# Mutating a minibinder against an actinomycete heme-binding protein

The target was a heme-binding protein from Actinomycetes, or possibly one domain of it: MTALSQALAIVEHVRTSAEESGLRVSCSVVDAQGHEIVTMRMDRATWFTPGIARVKAQTAAALKRDTSALGALREAFPDLLDQVGEQLSFTPTTLSGGVIHASGVAVGVSGAHPDQDVSLAKGAIAHVLDG

The starting design was a helical minibinder of 83 residues: SSLAEKVKEAAEEIVEAGVPADDVILGKSPLVRKLLSLFRELKKKDREAAEQAVKDIYEKLKATKAPLNGQQIVILLYFELKQ

This is the structural model for those sequences.
């Protein structure tokens, strides 16, 4: 399966899972270097959710960590992520919903509660990349 | 020197050698593997000293405006500490 085909399957899994739960989200998939492969916005997902999903995916790819783990990192080292951002083409986020896979593929979801965003991303990763 | 000092020296060696930031975060350099081995030994022996070593590395990197690979060392060791 090609990188594009995997990314399309991931966003479709997020879309169908979110619809089943009555949620309206955006989802972005990036490669291990942080290059965007696909970003999907569900009908009626709020206009800013695709951009937030992209930053979540890019952050997870760049740091090789789920974004849910980065809040505690920021508390421990308050200036570190800002310094990293000064050297990158984007400002890292500590918002939950960016999830890294062992392959280096990262998925960002935005538009629901933080734990729902994470669950949608992890579910799609497990189904497409682990399954 | 102490194990904590060896950890800090290993971190400096990575920055001075110009190890690419992606290699740091992925653990792909012999220098990064050396750092991790020393840090795991320090953590096992004295967790508080391991915590302080990460803070010391962070403060020095901040003071010297270290490049991205140095910042990735702090991130790498923070997550190693949490495991």
């Amino acid at each position: 399966m090609t990188a594009l085909s995997q990314a399309l399957a991931i966003v479709e899994h997020v879309r169908t899972s979110a619809e089943e739960s009555g949620l309206r989200v955006s989802c972005s998939v990036v490669d291990a270097q942080g290059h965007e492969i696909v970003t999907m916005r569900m009908d009626r997902a709020t206009w800013f959710t695709p951009g937030i999903a992209r930053v979540k995916a890019q952050t997870a790819a760049a740091l090789k960590r789920d974004t849910s783990a980065l809040g505690a990192l920021r508390e421990a080292f308050p200036d570190l992520l800002d310094q990293v951002g000064e050297q990158l083409s984007f400002t890292p986020t500590t918002l939950s919903g960016g999830v890294i896979h062992a392959s280096g593929v990262a998925v960002g979801v935005s538009g629901a509660h933080p734990d729902q965003d994470v669950s949608l991303a992890k579910g799609a990763i497990a189904h497409v990349l682990d399954g | 020197s102490s194990l904590a000092e060896k950890v800090k020296e290993a971190a400096e060696e990575i920055v001075e050698a110009g190890v690419p930031a992606d290699d740091v975060i992925l653990g792909k350099s012999p220098l990064v593997r050396k750092l991790l081995s020393l840090f795991r030994e320090l953590k096992k022996k004295d967790r508080e000293a391991a915590e302080q070593a990460v803070k010391d590395i962070y403060e020095k990197l901040k003071a010297t405006k270290a490049p991205l690979n140095g910042q990735q060392i702090v991130i790498l060791l923070y997550f190693e500490l949490k495991q």

The site was a mostly helical stretch of the target, running from about A62 to L88. It offered a hydrophobic surface made of L70, L73, F77, L80 and V84, bordered by the polar residues K64, R65, D79, Q83 and Q87. The binder laid its fifth helix along this surface, presenting L68, Q71, V74, I75, Y78 and F79. Its fourth helix added V54, Y58 and K62, while I25 and L26 of its second helix rested against target K64.

All structures and binding effects described here were computed, and none was measured in an experiment. Each mutant was made from, and compared with, the best design up to that point, called the template.

## 1. Positions 58 and 68

Changing Y to M at position 58 and L to Q at position 68 greatly reduced predicted binding. The methionine still lay against target F77 and L80, but it lacked the tyrosine's hydrogen bond to the backbone of target D79. The glutamine bonded to target Q87 but gave up the leucine's packing against target V84. Either loss could have mattered, and the mutant was set aside.

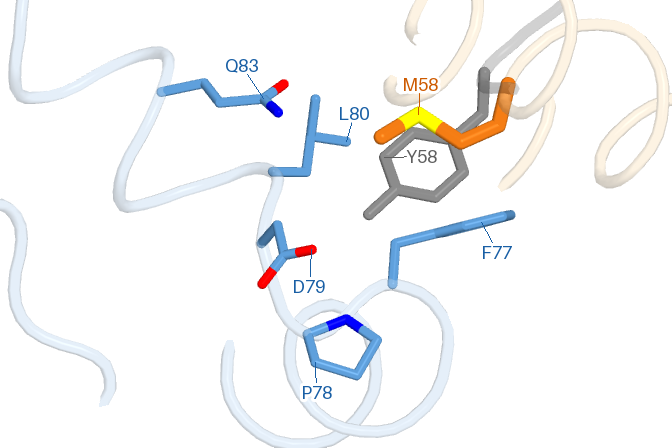
Y to M at position 58 near target F77, D79 and L80, with the old side chain in gray, the new one in orange and target residues in blue. Throughout, dashed lines are the polar contacts of just the one model drawn; the text goes by what most predictions agree on, which may be fewer bonds.

## 2. Position 79

With F to Q at position 79, the modelled interaction got much weaker. The phenylalanine had covered target R65, A69 and L70, whereas the glutamine reached only R65. It formed a hydrogen bond there, and binder Y78 gained one to the backbone of target A72. These bonds apparently could not repay the lost nonpolar burial, as is common for polar groups that bond equally well to water.

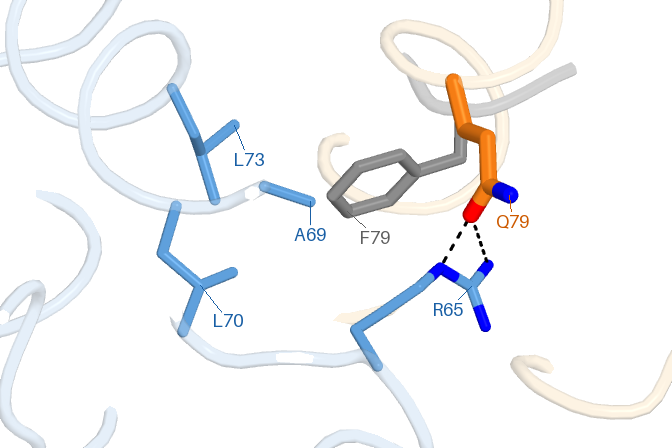
F to Q at position 79, with target R65, A69, L70 and L73.

## 3. Positions 75 and 79

The combination of I to K at position 75 and F to Y at position 79 was computed to be highly unfavorable. This mutant could not be placed reliably on the target, so there were no new contacts to interpret. The isoleucine had sat against target L73 and L80, where burying a lysine's charge would probably be costly, though the tyrosine may also have contributed.

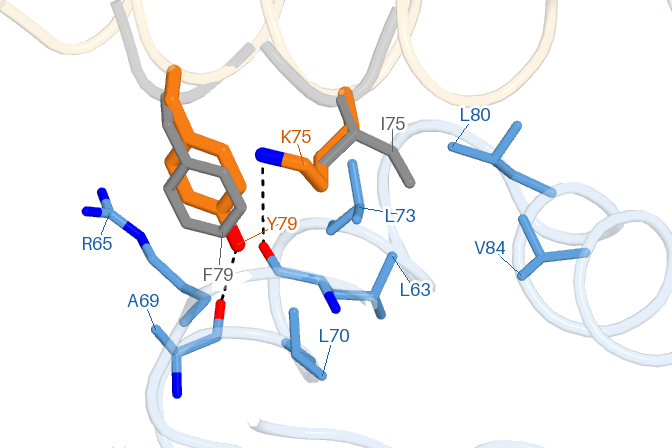
I to K at position 75 and F to Y at position 79, with target R65, L70, L73 and L80.

## 4. Positions 26 and 47

Mutating L to Q at position 26 and R to K at position 47 improved predicted binding. The glutamine leaned on target K64 just as the leucine had, and position 47, in the fourth helix, made no lasting contact with the target in either form. A polar amide may be a better neighbor for a lysine at the rim of the site, but the contacts did not explain the gain or show which mutation supplied it. Both were carried forward in the new template.

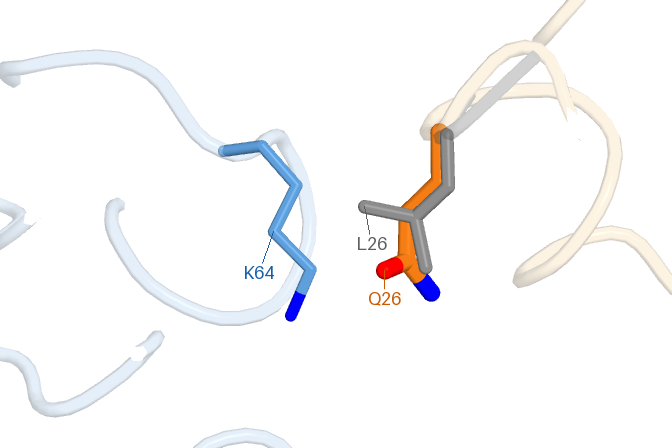
L to Q at position 26, beside target K64.

## 5. Position 71

Predicted binding was essentially unchanged by Q to K at position 71. Like the glutamine, the lysine lay across target L80, Q83 and V84 and hydrogen-bonded to Q87, its long aliphatic stem presumably serving as packing surface. The salt bridge from binder K62 to target D79 disappeared, as did the backbone bond from binder L68 to target Q87, with no evident net cost. The template kept Q71.

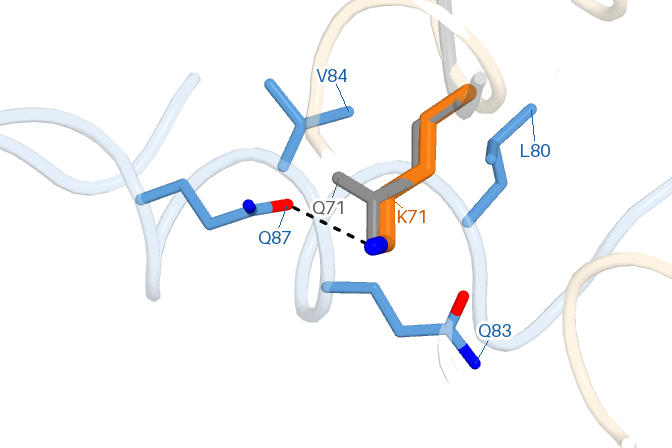
Q to K at position 71, among target L80, Q83, V84 and Q87.

## 6. Positions 58 and 66

Together, Y to K at position 58 and A to Q at position 66 were expected to reduce affinity. Position 66, in the loop before the fifth helix, went from grazing target Q87 to making a backbone hydrogen bond with it. The lysine still touched target F77 and L80, but a thin, flexible chain probably covered them less well than an aromatic ring. Neither mutation was kept.

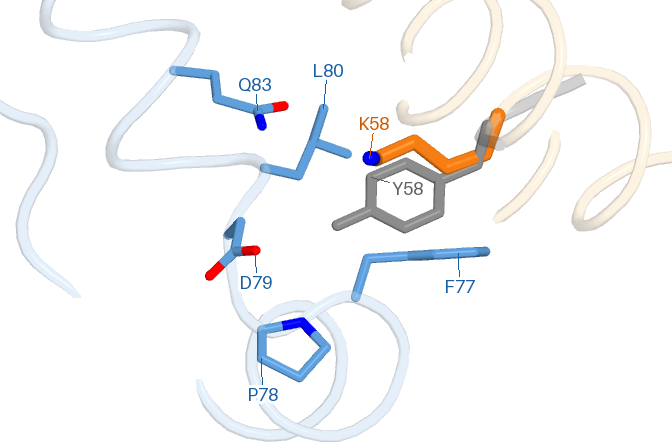
Y to K at position 58, facing target F77, D79, L80 and Q83.

## 7. Positions 71 and 79

The mutant with Q to E at position 71 and F to L at position 79 had sharply reduced predicted binding. The glutamate preserved the glutamine's contacts and added a hydrogen bond to the backbone of target V84, but it also put a charge against a hydrophobic patch. The leucine held on to target R65 and L70 while losing A69. The cost of desolvating a carboxylate and the loss of the ring were both plausible causes.

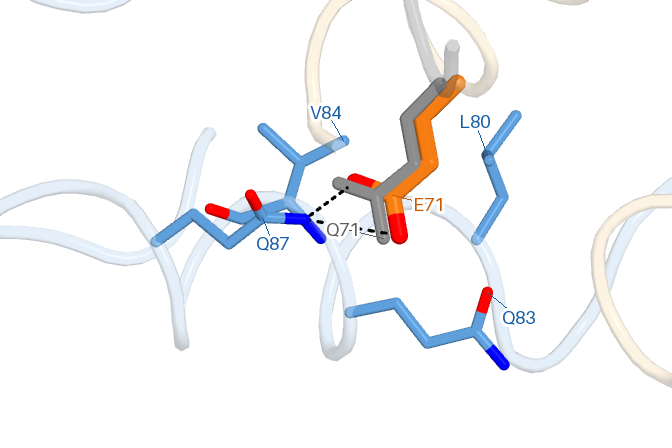
Q to E at position 71, with target L80, Q83, V84 and Q87.

## 8. Positions 71 and 79

Pairing Q to N at position 71 with F to W at position 79 was expected to hurt binding. The shorter asparagine still bonded to target Q87 but no longer reached Q83, and the tryptophan, despite its size, missed target A69. Binder L68 also lost its backbone bond to target Q87, while binder K62 settled against target D79. A larger ring evidently did not guarantee broader coverage, although its effect could not be separated from the asparagine's.

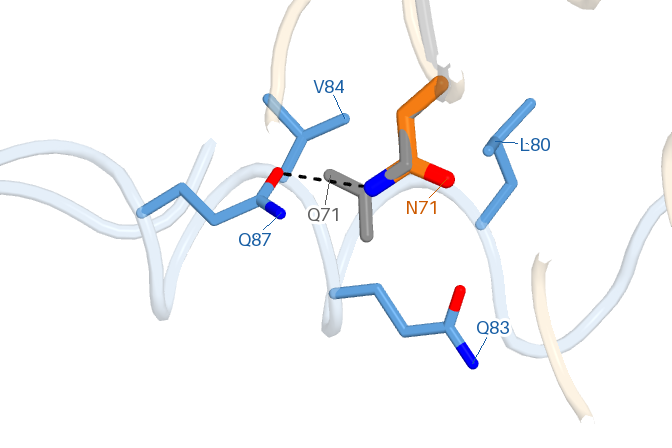
Q to N at position 71, next to target L80, Q83, V84 and Q87.

## 9. Positions 26 and 71

After Q to M at position 26 and Q to I at position 71, the modelled interaction got weaker. The methionine stayed on target K64. The isoleucine packed against target L80, Q83 and V84 but could not hydrogen-bond to Q87, and binder K62 lost its salt bridge to target D79. The cause might have been the return of a nonpolar residue to position 26 or the fit of a β-branched side chain at 71, and the contacts did not settle it.

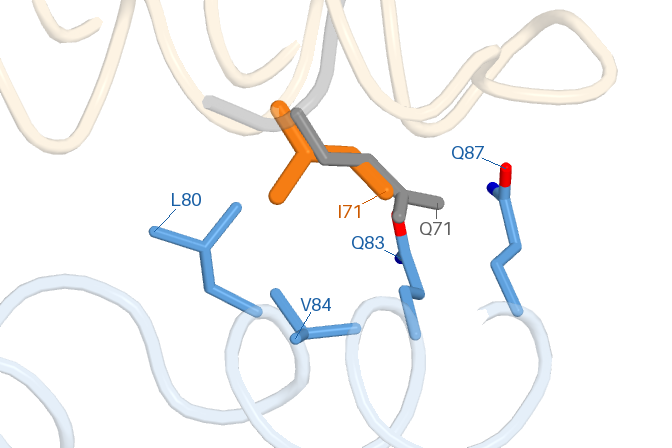
Q to I at position 71, opposite target L80, Q83, V84 and Q87.

## 10. Positions 62 and 75

Introducing K to Y at position 62 and I to F at position 75 was computed to be strongly unfavorable. The tyrosine traded the salt bridge for packing against target D79 and Q83. The phenylalanine reached beyond target L73 and L80 to L63, L81 and V84, yet binder Y78 came away from target A72 and A76. This suggested that extra bulk in the middle of the helix disturbed its seating a turn further on, though the change at 62 may have shared the blame.

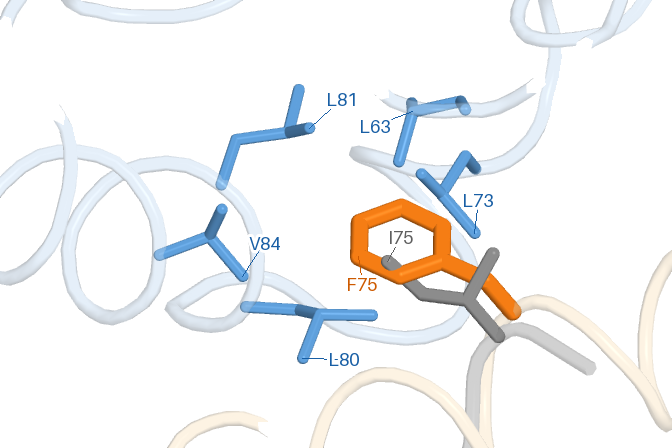
I to F at position 75, with target L63, L73, L80, L81 and V84.

## 11. Position 68

On its own, L to E at position 68 was expected to reduce affinity greatly. In the template, the leucine touched target V84 and Q87 and made a backbone hydrogen bond to the latter. The glutamate retained only the packing on Q87. The disturbance also spread: binder Q71 lost its bond to target Q87, binder Y58 left target L80, and binder I25 replaced Q26 against target K64. The leucine therefore seemed to anchor this end of the helix.

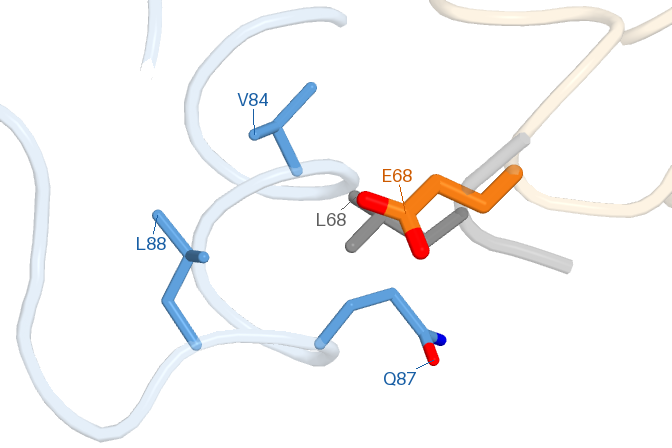
L to E at position 68, near target V84, Q87 and L88.

## 12. Position 71

With Q to L at position 71, the modelled interaction got stronger. The leucine packed against target L80, Q83 and V84 without the glutamine's hydrogen bond to Q87. In the binder's fourth helix, K55 now touched target F77, Y58 bonded to target Q83 and the backbone of target L80, and K62 lost its salt bridge to target D79.

Leucine probably matched this largely nonpolar patch better than an amide did. It also favors a helix more than isoleucine, which had touched the same residues in mutant 9, although that mutant carried a second change. L71 was carried forward in the new template.

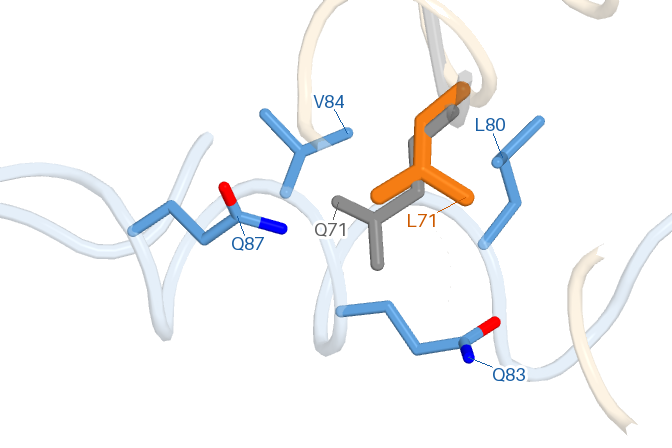
Q to L at position 71, with target L80, Q83, V84 and Q87.

## 13. Position 67

Changing P to K at position 67 left predicted binding about the same. Both residues only brushed target Q87 from the binder's loop, so neither proline's rigidity nor lysine's charge appeared to matter much there. The template retained its proline.

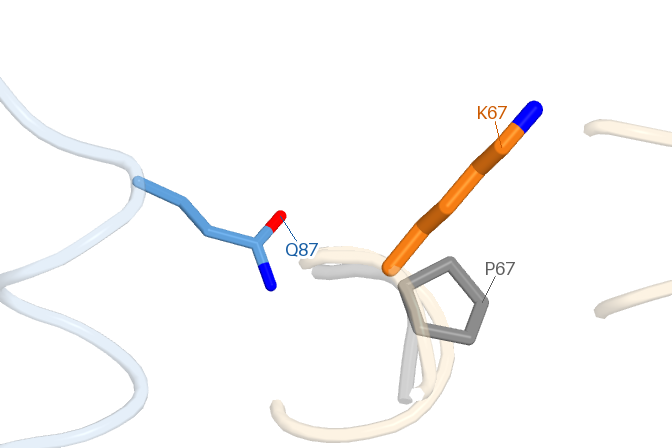
P to K at position 67, beside target Q87.

## 14. Positions 45 and 54

The mutations K to Q at position 45 and V to I at position 54 were computed to be roughly neutral together. Position 45, in the third helix, had no persistent contact with the target before or after. At 54, isoleucine met target F77 as valine had, and its extra carbon found no new partner. Neither mutation was adopted.

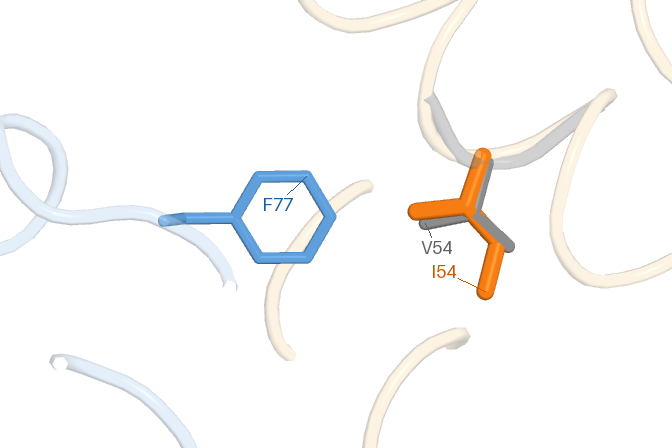
V to I at position 54, next to target F77.

## 15. Positions 75 and 79

Combining I to M at position 75 with F to Q at position 79 was expected to hurt binding badly. The methionine kept target L73 and L80 and stretched to L63 and R65, but the glutamine replaced all of the phenylalanine's packing with a hydrogen bond to target R65. Binder K55 left target F77, binder Y58 exchanged its contacts with target Q83 for a bond to the D79 backbone, and binder I25 met target K64. Since glutamine at 79 had been very unfavorable alone, it was the likelier cause, and the methionine's effect remained unknown.

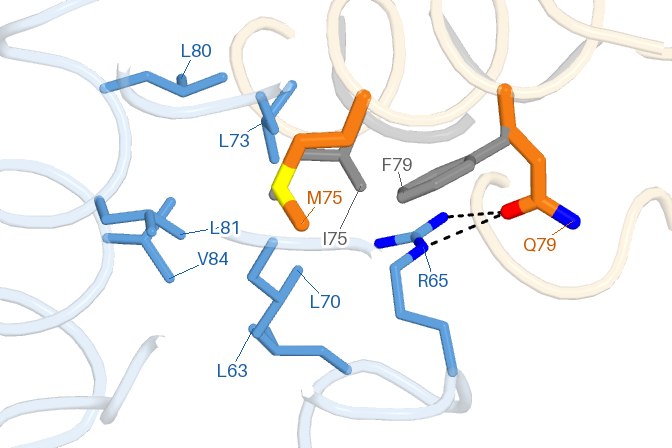
I to M at position 75 and F to Q at position 79, with target L63, R65, L70, L73 and L80.

## 16. Position 38

Predicted binding was effectively unchanged by L to T at position 38. Neither side chain engaged the target consistently from this spot in the third helix, which probably explained the indifference. The template kept its leucine.

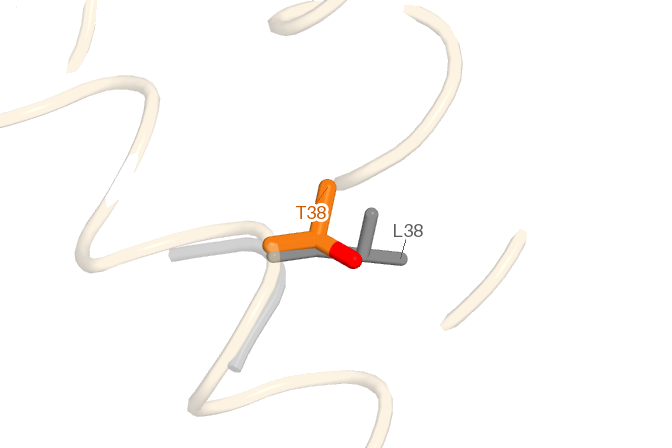
L to T at position 38, with no target residue near enough to be drawn.

## The final design

The best design was mutant 12: SSLAEKVKEAAEEIVEAGVPADDVIQGKSPLVRKLLSLFRELKKKDKEAAEQAVKDIYEKLKATKAPLNGLQIVILLYFELKQ

It differed from the start by L to Q at position 26, R to K at position 47 and Q to L at position 71. Its predicted binding was greatly improved over the starting design, and its interface was modelled with confidence.

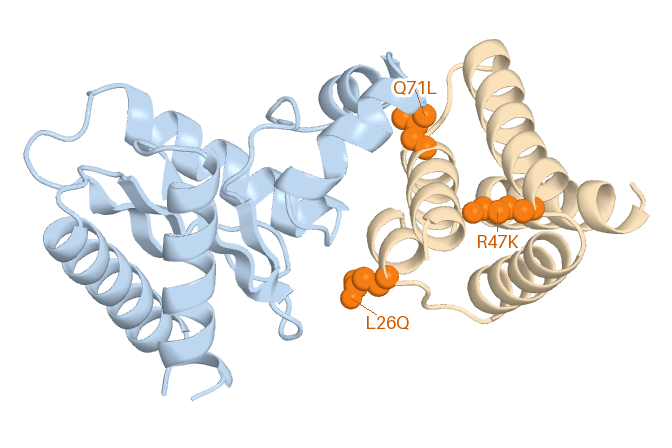
The whole final complex, with the target in pale blue, the binder in pale orange and the side chains that differ from the start as orange spheres.

## What this target wants from a binder

The predictions favored a closely fitted hydrophobic face on the binder's fifth helix. Single mutations made the clearest case for leucine at 68 against target V84, leucine at 71 against target L80, Q83 and V84, and phenylalanine at 79 over target R65, A69 and L70. Isoleucine at 75, on target L73 and L80, and tyrosine at 58, which both packed and hydrogen-bonded around target F77, L80 and Q83, also appeared preferred, although they were replaced only in double mutants. Binder V74 and Y78 completed the face and were never varied.

The edges seemed more forgiving. Glutamine at 26, beside target K64, was favored in company with lysine at 47, while the changes tried at 38, 45, 54 and 67 made little difference, and the salt bridge to target D79 was dispensable. The predictions argued against polar or charged replacements at 68 and 79, and more tentatively against charge or aromatic bulk at 75. Above all, they disfavored giving up hydrophobic packing in exchange for a hydrogen bond at the rim.